How does a nanobody grip a surface that is mostly oily? The site on this target, a PadR family transcriptional regulator from Bacillales, combines helices and loops rich in aliphatic and aromatic side chains, with only scattered charges. A binder has to cover those shapes closely while finding partners for any polar groups it buries. The structures and binding effects described here are all predicted by computation, not measured.

The target sequence is: MEFVILGLLLLRDLTQYEIKSILERKVSPFYSASLGSIQAALKKLESGGHADRQEVVQGGRRKLVYAISDEGKRHFLDWMKADVPP

The starting nanobody is: QVQLQESGGGLVAAGGSLRLSCAASGNIYRPLQMGWYRQAPGKERELVASILINGEADYADSVKGRFTISRDNAKNTVYLAMASLKPEDTAVYYCAAIAMLRTASGGGFEDIYGYWGQGTQVTVSS

The two are predicted to dock like this:
Amino acid sequence: MEFVILGLLLLRDLTQYEIKSILERKVSPFYSASLGSIQAALKKLESGGHADRQEVVQGGRRKLVYAISDEGKRHFLDWMKADVPP
Amino acid sequence: QVQLQESGGGLVAAGGSLRLSCAASGNIYRPLQMGWYRQAPGKERELVASILINGEADYADSVKGRFTISRDNAKNTVYLAMASLKPEDTAVYYCAAIAMLRTASGGGFEDIYGYWGQGTQVTVSS
Repeated sequence: MEFVILGLLLLRDLTQYEIKSILERKVSPFYSASLGSIQAALKKLESGGHADRQEVVQGGRRKLVYAISDEGKRHFLDWMKADVPP
Repeated sequence: QVQLQESGGGLVAAGGSLRLSCAASGNIYRPLQMGWYRQAPGKERELVASILINGEADYADSVKGRFTISRDNAKNTVYLAMASLKPEDTAVYYCAAIAMLRTASGGGFEDIYGYWGQGTQVTVSS
């Protein structure tokens, strides 16, 4: 899940609710992902330095927006190009 | 633009083996995730196995120890080796993939989608 979410963040900044919507709507073969598993994956990406979160106030509501870091971009591209051992 | 083509289905006696293949083609580099679903008559489509680009695999409990998923990233192809087949394994098997679409220039990615194959019939006779 982390790698797919990192791919989403490569395209644009997202909230956890937007990530859930995209996983269900566009990548639905594999994901009816719970918000809890998305939160766990985002936490791992943050602690690894691959994504950052920002608090944004919109219409008096606080939202957490996630963005891929420069290290996250390099990590994703390296992972896409790596050979998979047998 | 992206197509998944399954092959390797057929009729086999109980206890037998089959190997399914699915090749992904189109404006993609390597699918982030590939896998197999199945749908038996009168039942809902269920996940059988999935594999990430790094080779990490996951299986439904009903097939653990009997089925093995693998992938060849150079060919954008996923395989399902099915052994010790049972009549309960009779279903249409669908390939599925998650892939990022390349930009027209080929220098980056512009979108991400999930895809389904057309399905291949597996019939296990008792």

Residues are numbered sequentially along each chain, not by an antibody scheme. At the start, the binder's CDR1 and CDR2 lie against target W79 and M80, its framework meets target P29 and F30, and its CDR3 stretches from target L8 and L11 to K26. Each trial mutates the running best and is compared with it.

What does I53L+Y115I do? Predicted binding is essentially unchanged, and the starting design remains the running best. In CDR2, leucine rests against target W79 and M80 just as its isomer isoleucine does. In CDR3, position 115 only grazes target P29 with either side chain, so both contacts are much as before.

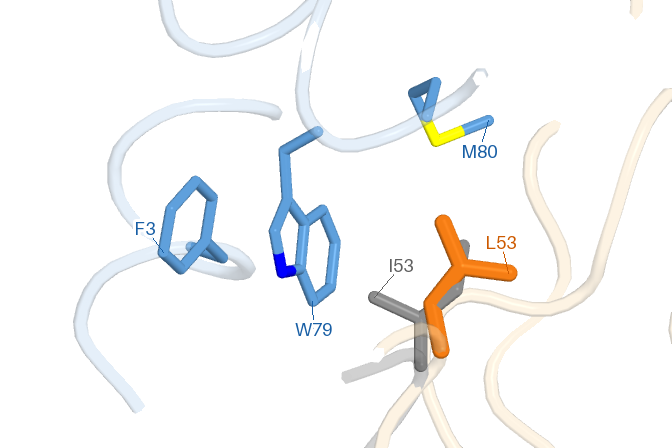
I53L is shown beside target F3, W79 and M80, with the old side chain gray, the new one orange and target residues blue. These views use one predicted model apiece and draw its polar contacts as dashes; some don't hold up in repeat predictions, and the text doesn't count them.

How does Y29F+E110S fare? It brings a predicted gain and becomes the running best. Without its hydroxyl, the CDR1 ring at 29 keeps target M80 but leaves K81. CDR3 position 110 stays at the fringe of target L11, while its neighbor F109 picks up target L10 and L77. Shedding a charge beside this nonpolar patch may help, though the two mutations cannot be told apart.

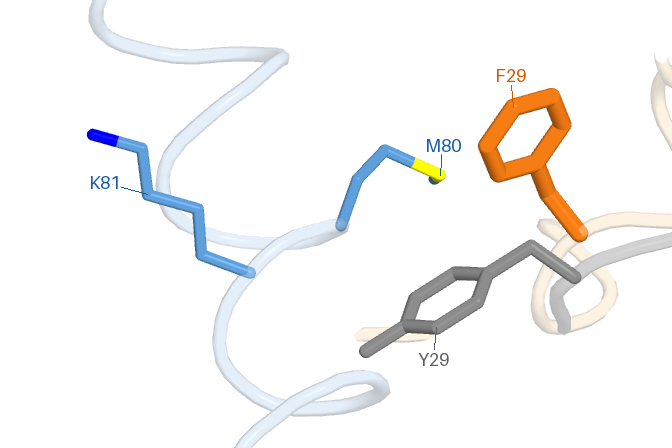
Y29F is shown with target M80 and K81.

What happens with F29T+I98L? The result is a predicted loss, and the pair is dropped. Threonine still meets target M80. In CDR3, leucine at 98 keeps target V4, V27 and F30 but gives up Y31, and binder R30 loses its salt bridge to target D83. Isoleucine's branching may fit this cluster better, or the ring at 29 may be missed.

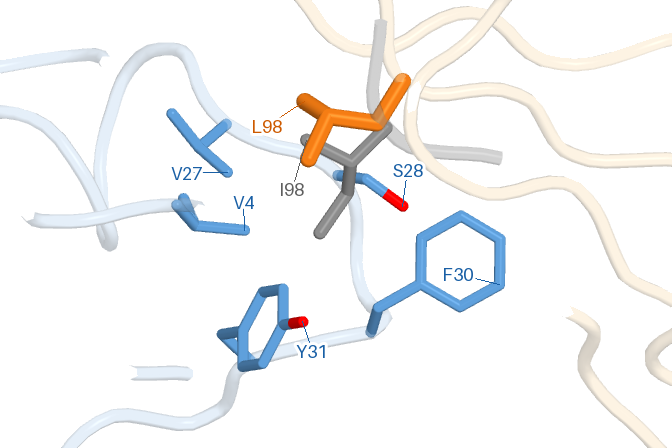
I98L is shown among target V4, V27, S28, F30 and Y31.

And Q33V+M34Y, side by side in CDR1? This is a predicted loss, so the running best stands. Q33 lies against target F30 and hydrogen-bonds to target Y31; valine keeps the nonpolar contact but cannot make the bond, a plausible cost. Tyrosine at 34 loses even methionine's faint touch on F30, and the salt bridge to target D83 goes too.

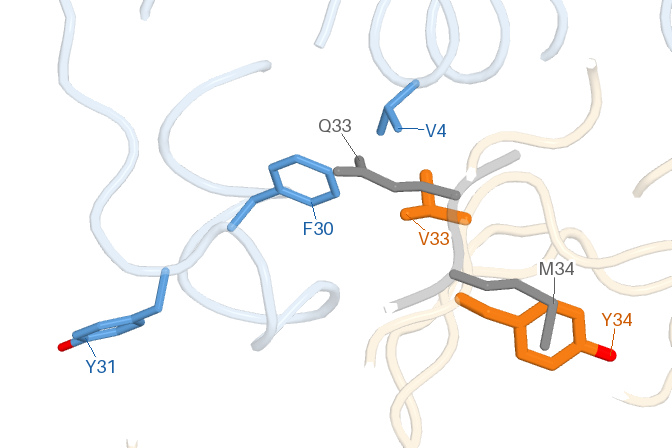
Q33V and M34Y are shown near target V4, F30 and Y31.

Where does F109Y+I112M, in CDR3, lead? It leads to a predicted gain, and both mutations are carried forward. Isoleucine at 112 touches target L8 and V27, whereas the longer, flexible methionine also reaches V4 and G7, probably filling that hydrophobic surface more fully. Tyrosine at 109 keeps target L10, F76 and L77 but leaves M80. Binder Y37 and N73 gain hydrogen bonds to the target backbone at F30 and A82, respectively. The salt bridge to target D83 disappears here as well, so it seems dispensable.

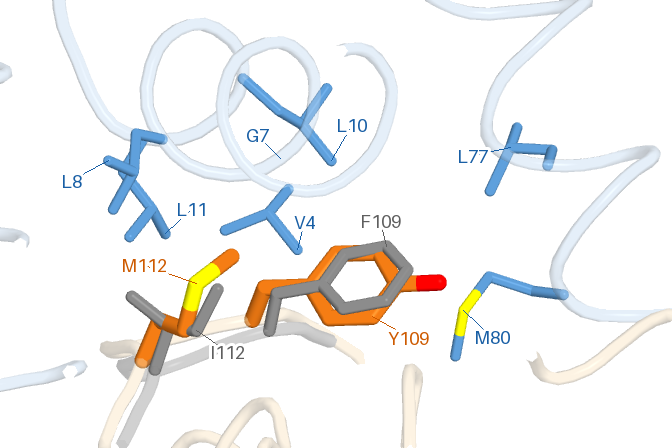
I112M and F109Y are shown with target V4, G7, L8, L10, L11, L77 and M80.

What comes of Y113F+G114S? A predicted loss follows, and neither mutation is kept. Both CDR3 positions hold on to target K26, and serine even adds a hydrogen bond to its backbone and a contact with target P29. Binder Y37 shifts its bond from target F30 to P29. The contacts do not readily explain the loss; glycine's backbone freedom may matter.

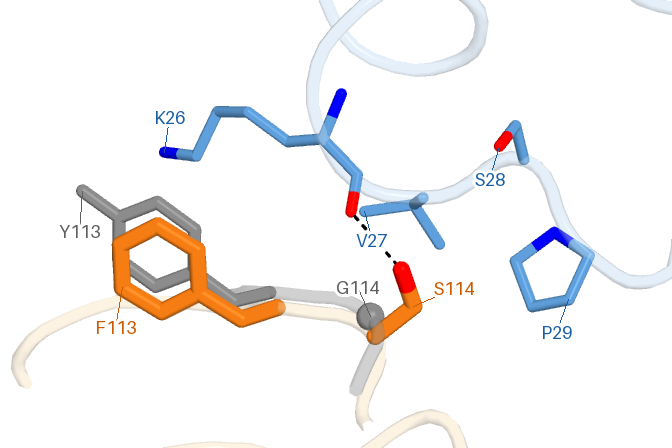
G114S and Y113F are shown along target K26, V27, S28 and P29.

What is the effect of I53V+Y109S? The pair gives a predicted loss and is set aside. Valine, shorter than isoleucine, keeps target F3 and M80 but no longer reaches W79. Serine at 109 gives up the ring's contacts with target L10, F76 and L77 and merely brushes L11. Both mutations leave nonpolar surface less covered, which is the likely cost.

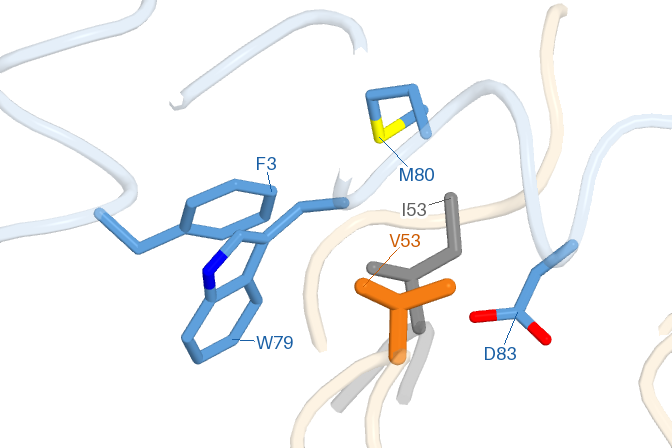
I53V is shown with target F3, W79, M80 and D83.

How about Q33W+Y109I? The predicted loss is large, and the running best stays. Tryptophan touches target F30 and Y31 but lacks glutamine's hydrogen bond to Y31, and its bulk may be why binder L47 and S50 lose F30. Isoleucine at 109 trades target L10, F76 and L77 for M80, suggesting that hydrophobicity alone does not replace a ring there.

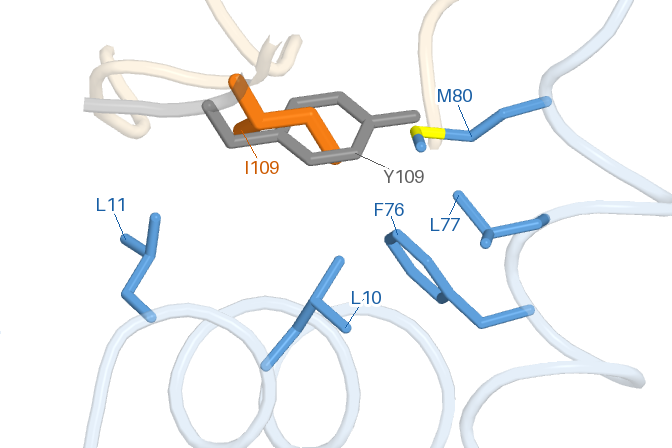
Y109I is shown with target L10, L11, F76, L77 and M80.

What does Y109F+Y113P bring? It brings a large predicted loss and is discarded. Phenylalanine keeps target L10 and L77 but not F76. Proline at 113 nearly loses target K26, and binder M112 lets go of target V27. Since earlier running bests carry F109, proline is the likelier cause: it constrains the backbone right beside the G114 hydrogen bond to K26.

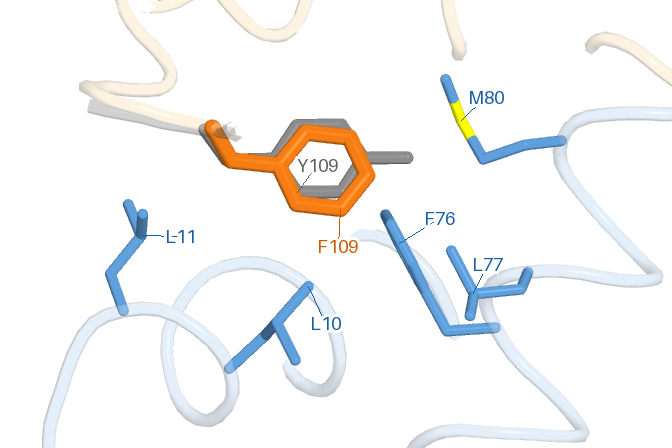
Y109F is shown with target L10, L11, F76, L77 and M80.

How does the design respond to Y109H+Y115I? It takes a large predicted loss, leaving the running best in place. Histidine, smaller and more polar than tyrosine, loses target L10, F76 and L77 and only skims L11 and M80. Isoleucine at 115 remains marginal to target P29, as in the neutral first trial, which points to histidine as the main cost.

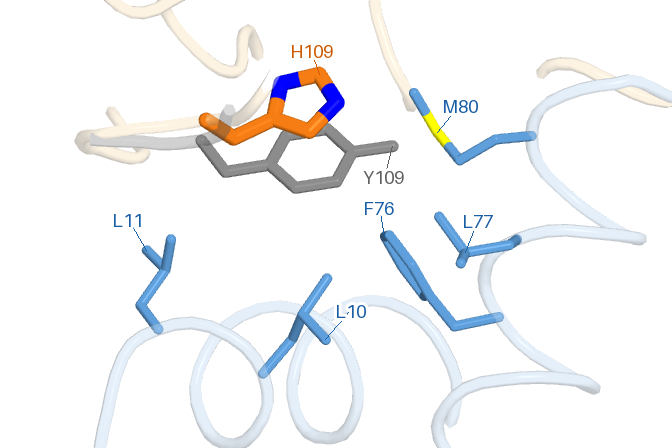
Y109H is shown with target L10, L11, F76, L77 and M80.

What follows from L32I+I98A? A large predicted loss results, and the pair is not kept. In CDR1, isoleucine retains target F76 and M80 and exchanges F3 for W79. Alanine at 98 keeps only target F30, abandoning V4, V27 and Y31. The gap left in that hydrophobic cluster is the more obvious explanation.

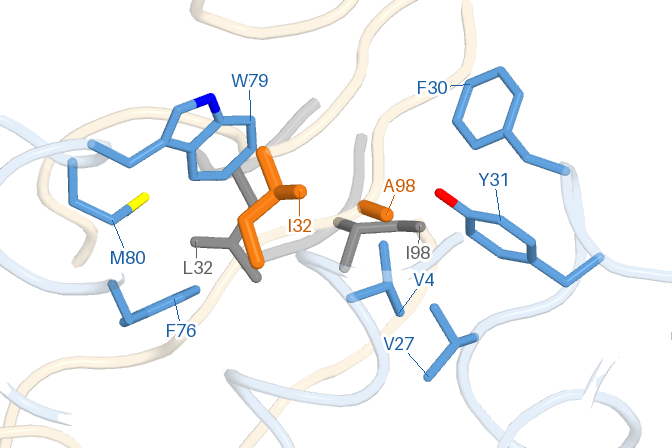
L32I and I98A are shown with target V4, V27, F30, Y31, F76, W79 and M80.

What about A97F+M112S, both in CDR3? This is a large predicted loss, with no reliable placement of the binder, and it is dropped. New contacts cannot be read. In the running best, A97 sits at the edge of target P29 and F30, perhaps with no room for a ring, and M112 covers target V4, G7, L8 and V27, which serine is probably too small and polar to do.

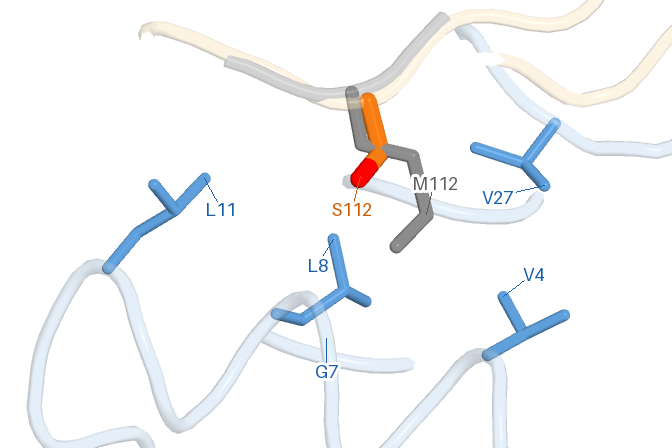
M112S is shown with target V4, G7, L8, L11 and V27.

How does S110D+G114F turn out? It registers a predicted loss, so the running best holds. Aspartate restores a negative charge at the fringe of target L11. Phenylalanine at 114 keeps the backbone bond to target K26 and adds contacts with V27, P29 and F30. As with serine there, extra contact comes without a gain, consistent with a preference for glycine, though the charge may also count.

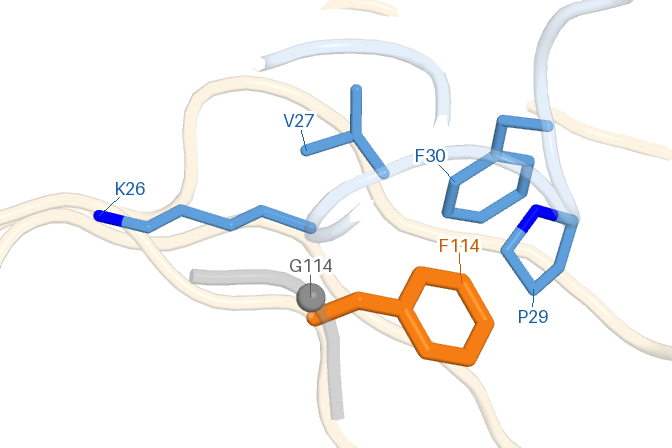
G114F is shown against target K26, V27, P29 and F30.

What do the CDR1 mutations R30H+L32H do? They produce a predicted loss and are left behind. Arginine hydrogen-bonds to the target backbone at M80 and A82, while the shorter histidine makes no lasting contact. Histidine at 32 keeps target F3 but loses F76 and M80, a nonpolar patch that probably suits leucine better.

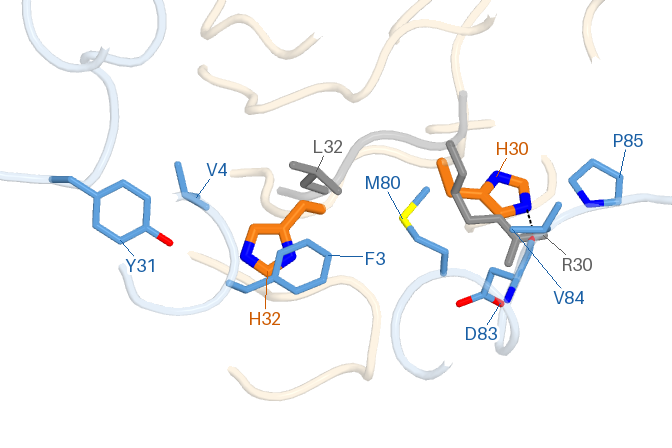
L32H and R30H are shown with target F3, V4, Y31, M80, D83, V84 and P85.

Where does A97E+Y115N leave the design? The outcome is a large predicted loss, with the complex too uncertain to interpret, and the running best is retained. Both original CDR3 residues only border target P29, with A97 also near F30, so lost contacts explain little. Both replacements at 97 are bulkier than alanine and accompany an uncertain complex, hinting that the loop's base needs a small residue.

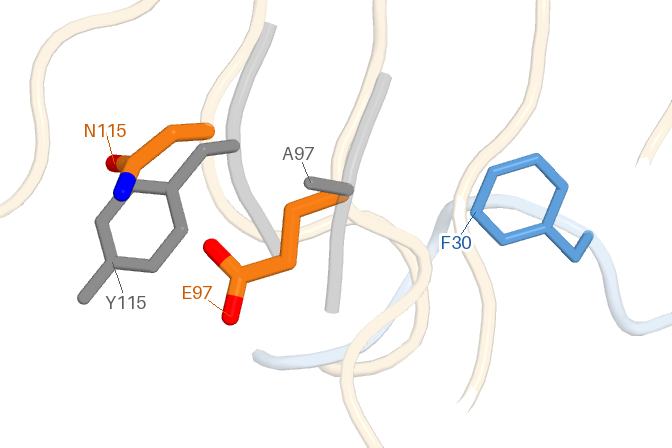
A97E and Y115N are shown near target F30, with the variant laid onto the earlier design's pose.

What happens under M112E+Y113E? A large predicted loss rules the pair out, and no dependable binding arrangement emerges. Glutamate at 113 might seem a partner for target K26, but it removes the ring lying along that lysine. At 112, a carboxylate would face target V4, G7, L8 and V27, where burying a charge should be costly.

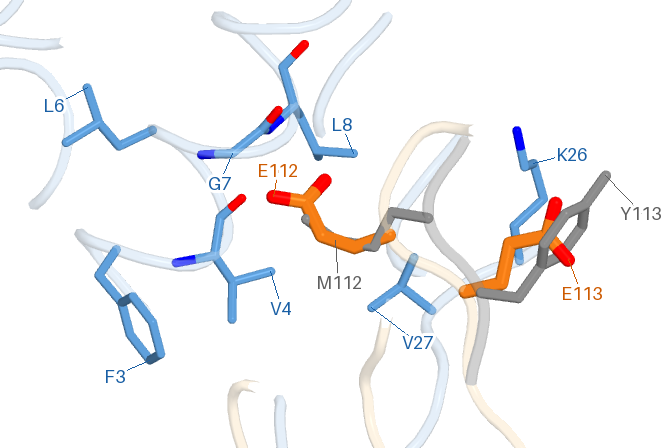
M112E and Y113E are shown with target F3, V4, L6, G7, L8, K26 and V27, with the variant laid onto the earlier design's pose.

How does S50G+L52N, in CDR2, compare? It shows a predicted loss and is not adopted. Glycine removes serine's contact with target F30, and framework L47 loses that ring too. Asparagine at 52 meets target F3, whereas leucine only grazes Y31. The thinner enclosure of F30 may outweigh that new contact.

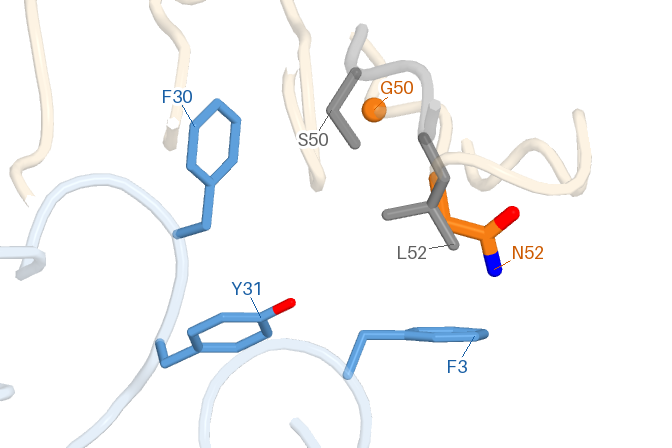
L52N and S50G are shown with target F3, F30 and Y31.

What is the result of P31V+M100L? It is a predicted gain, and the variant becomes the running best. CDR1 position 31 has no stable target contact either way. In CDR3, leucine gives up methionine's contact with target L11 and only brushes F76 and M80. The benefit may be indirect, through loop shape: binder R30 gains side-chain contact with target M80, L32 reaches target W79, and Y109 hydrogen-bonds to the backbone of target G7 while leaving L77.

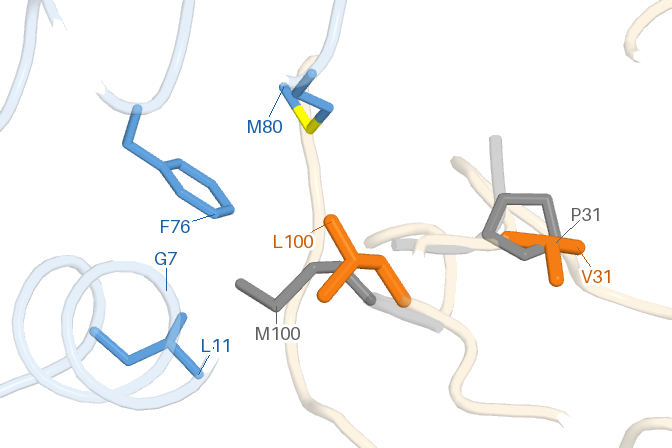
M100L and P31V are shown with target G7, L11, F76 and M80.

That variant is the best overall. It carries Y29F+P31V+M100L+F109Y+E110S+I112M, has a confidently modelled interface, and shows a large predicted gain over the start.

Its sequence is: QVQLQESGGGLVAAGGSLRLSCAASGNIFRVLQMGWYRQAPGKERELVASILINGEADYADSVKGRFTISRDNAKNTVYLAMASLKPEDTAVYYCAAIALLRTASGGGYSDMYGYWGQGTQVTVSS

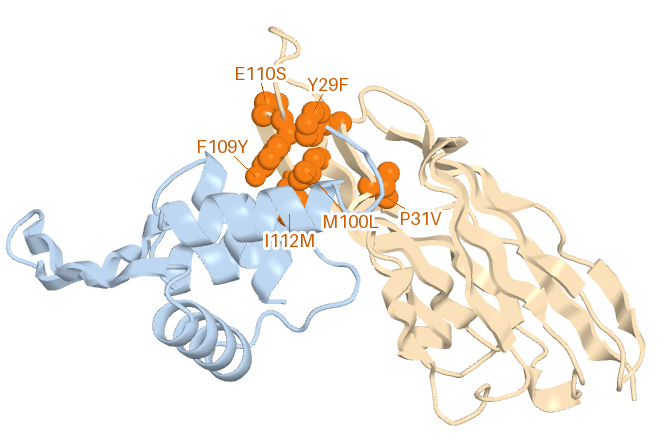
The whole final complex is shown with the target pale blue, the binder pale orange and the side chains that differ from the start as orange spheres.

What, then, does this target want from a binder? The predictions favor close hydrophobic coverage with a few well-placed polar bonds, although paired mutations leave each individual preference an inference. In CDR3, they favor isoleucine at 98 against target V27, F30 and Y31, a large ring such as tyrosine at 109 against target L10, L11 and F76, and a long nonpolar methionine at 112 across target V4, G7, L8 and V27. Target K26 is held by a salt bridge from binder D111, the ring of Y113 and the backbone of G114.

Binder F29, R30, L32 and I53 cover the target's W79 and M80 patch, with 53 apparently accepting leucine too. Binder Q33 supplies a hydrogen bond to target Y31 and joins Y37, L47 and S50 around target F30.

The predictions argue against shrinking or adding polarity to the hydrophobic anchors at 32, 98, 109 and 112, replacing the glutamine at 33, enlarging A97 or G114, and putting proline or glutamate at 113. Extra contacts alone are no guarantee of a predicted gain.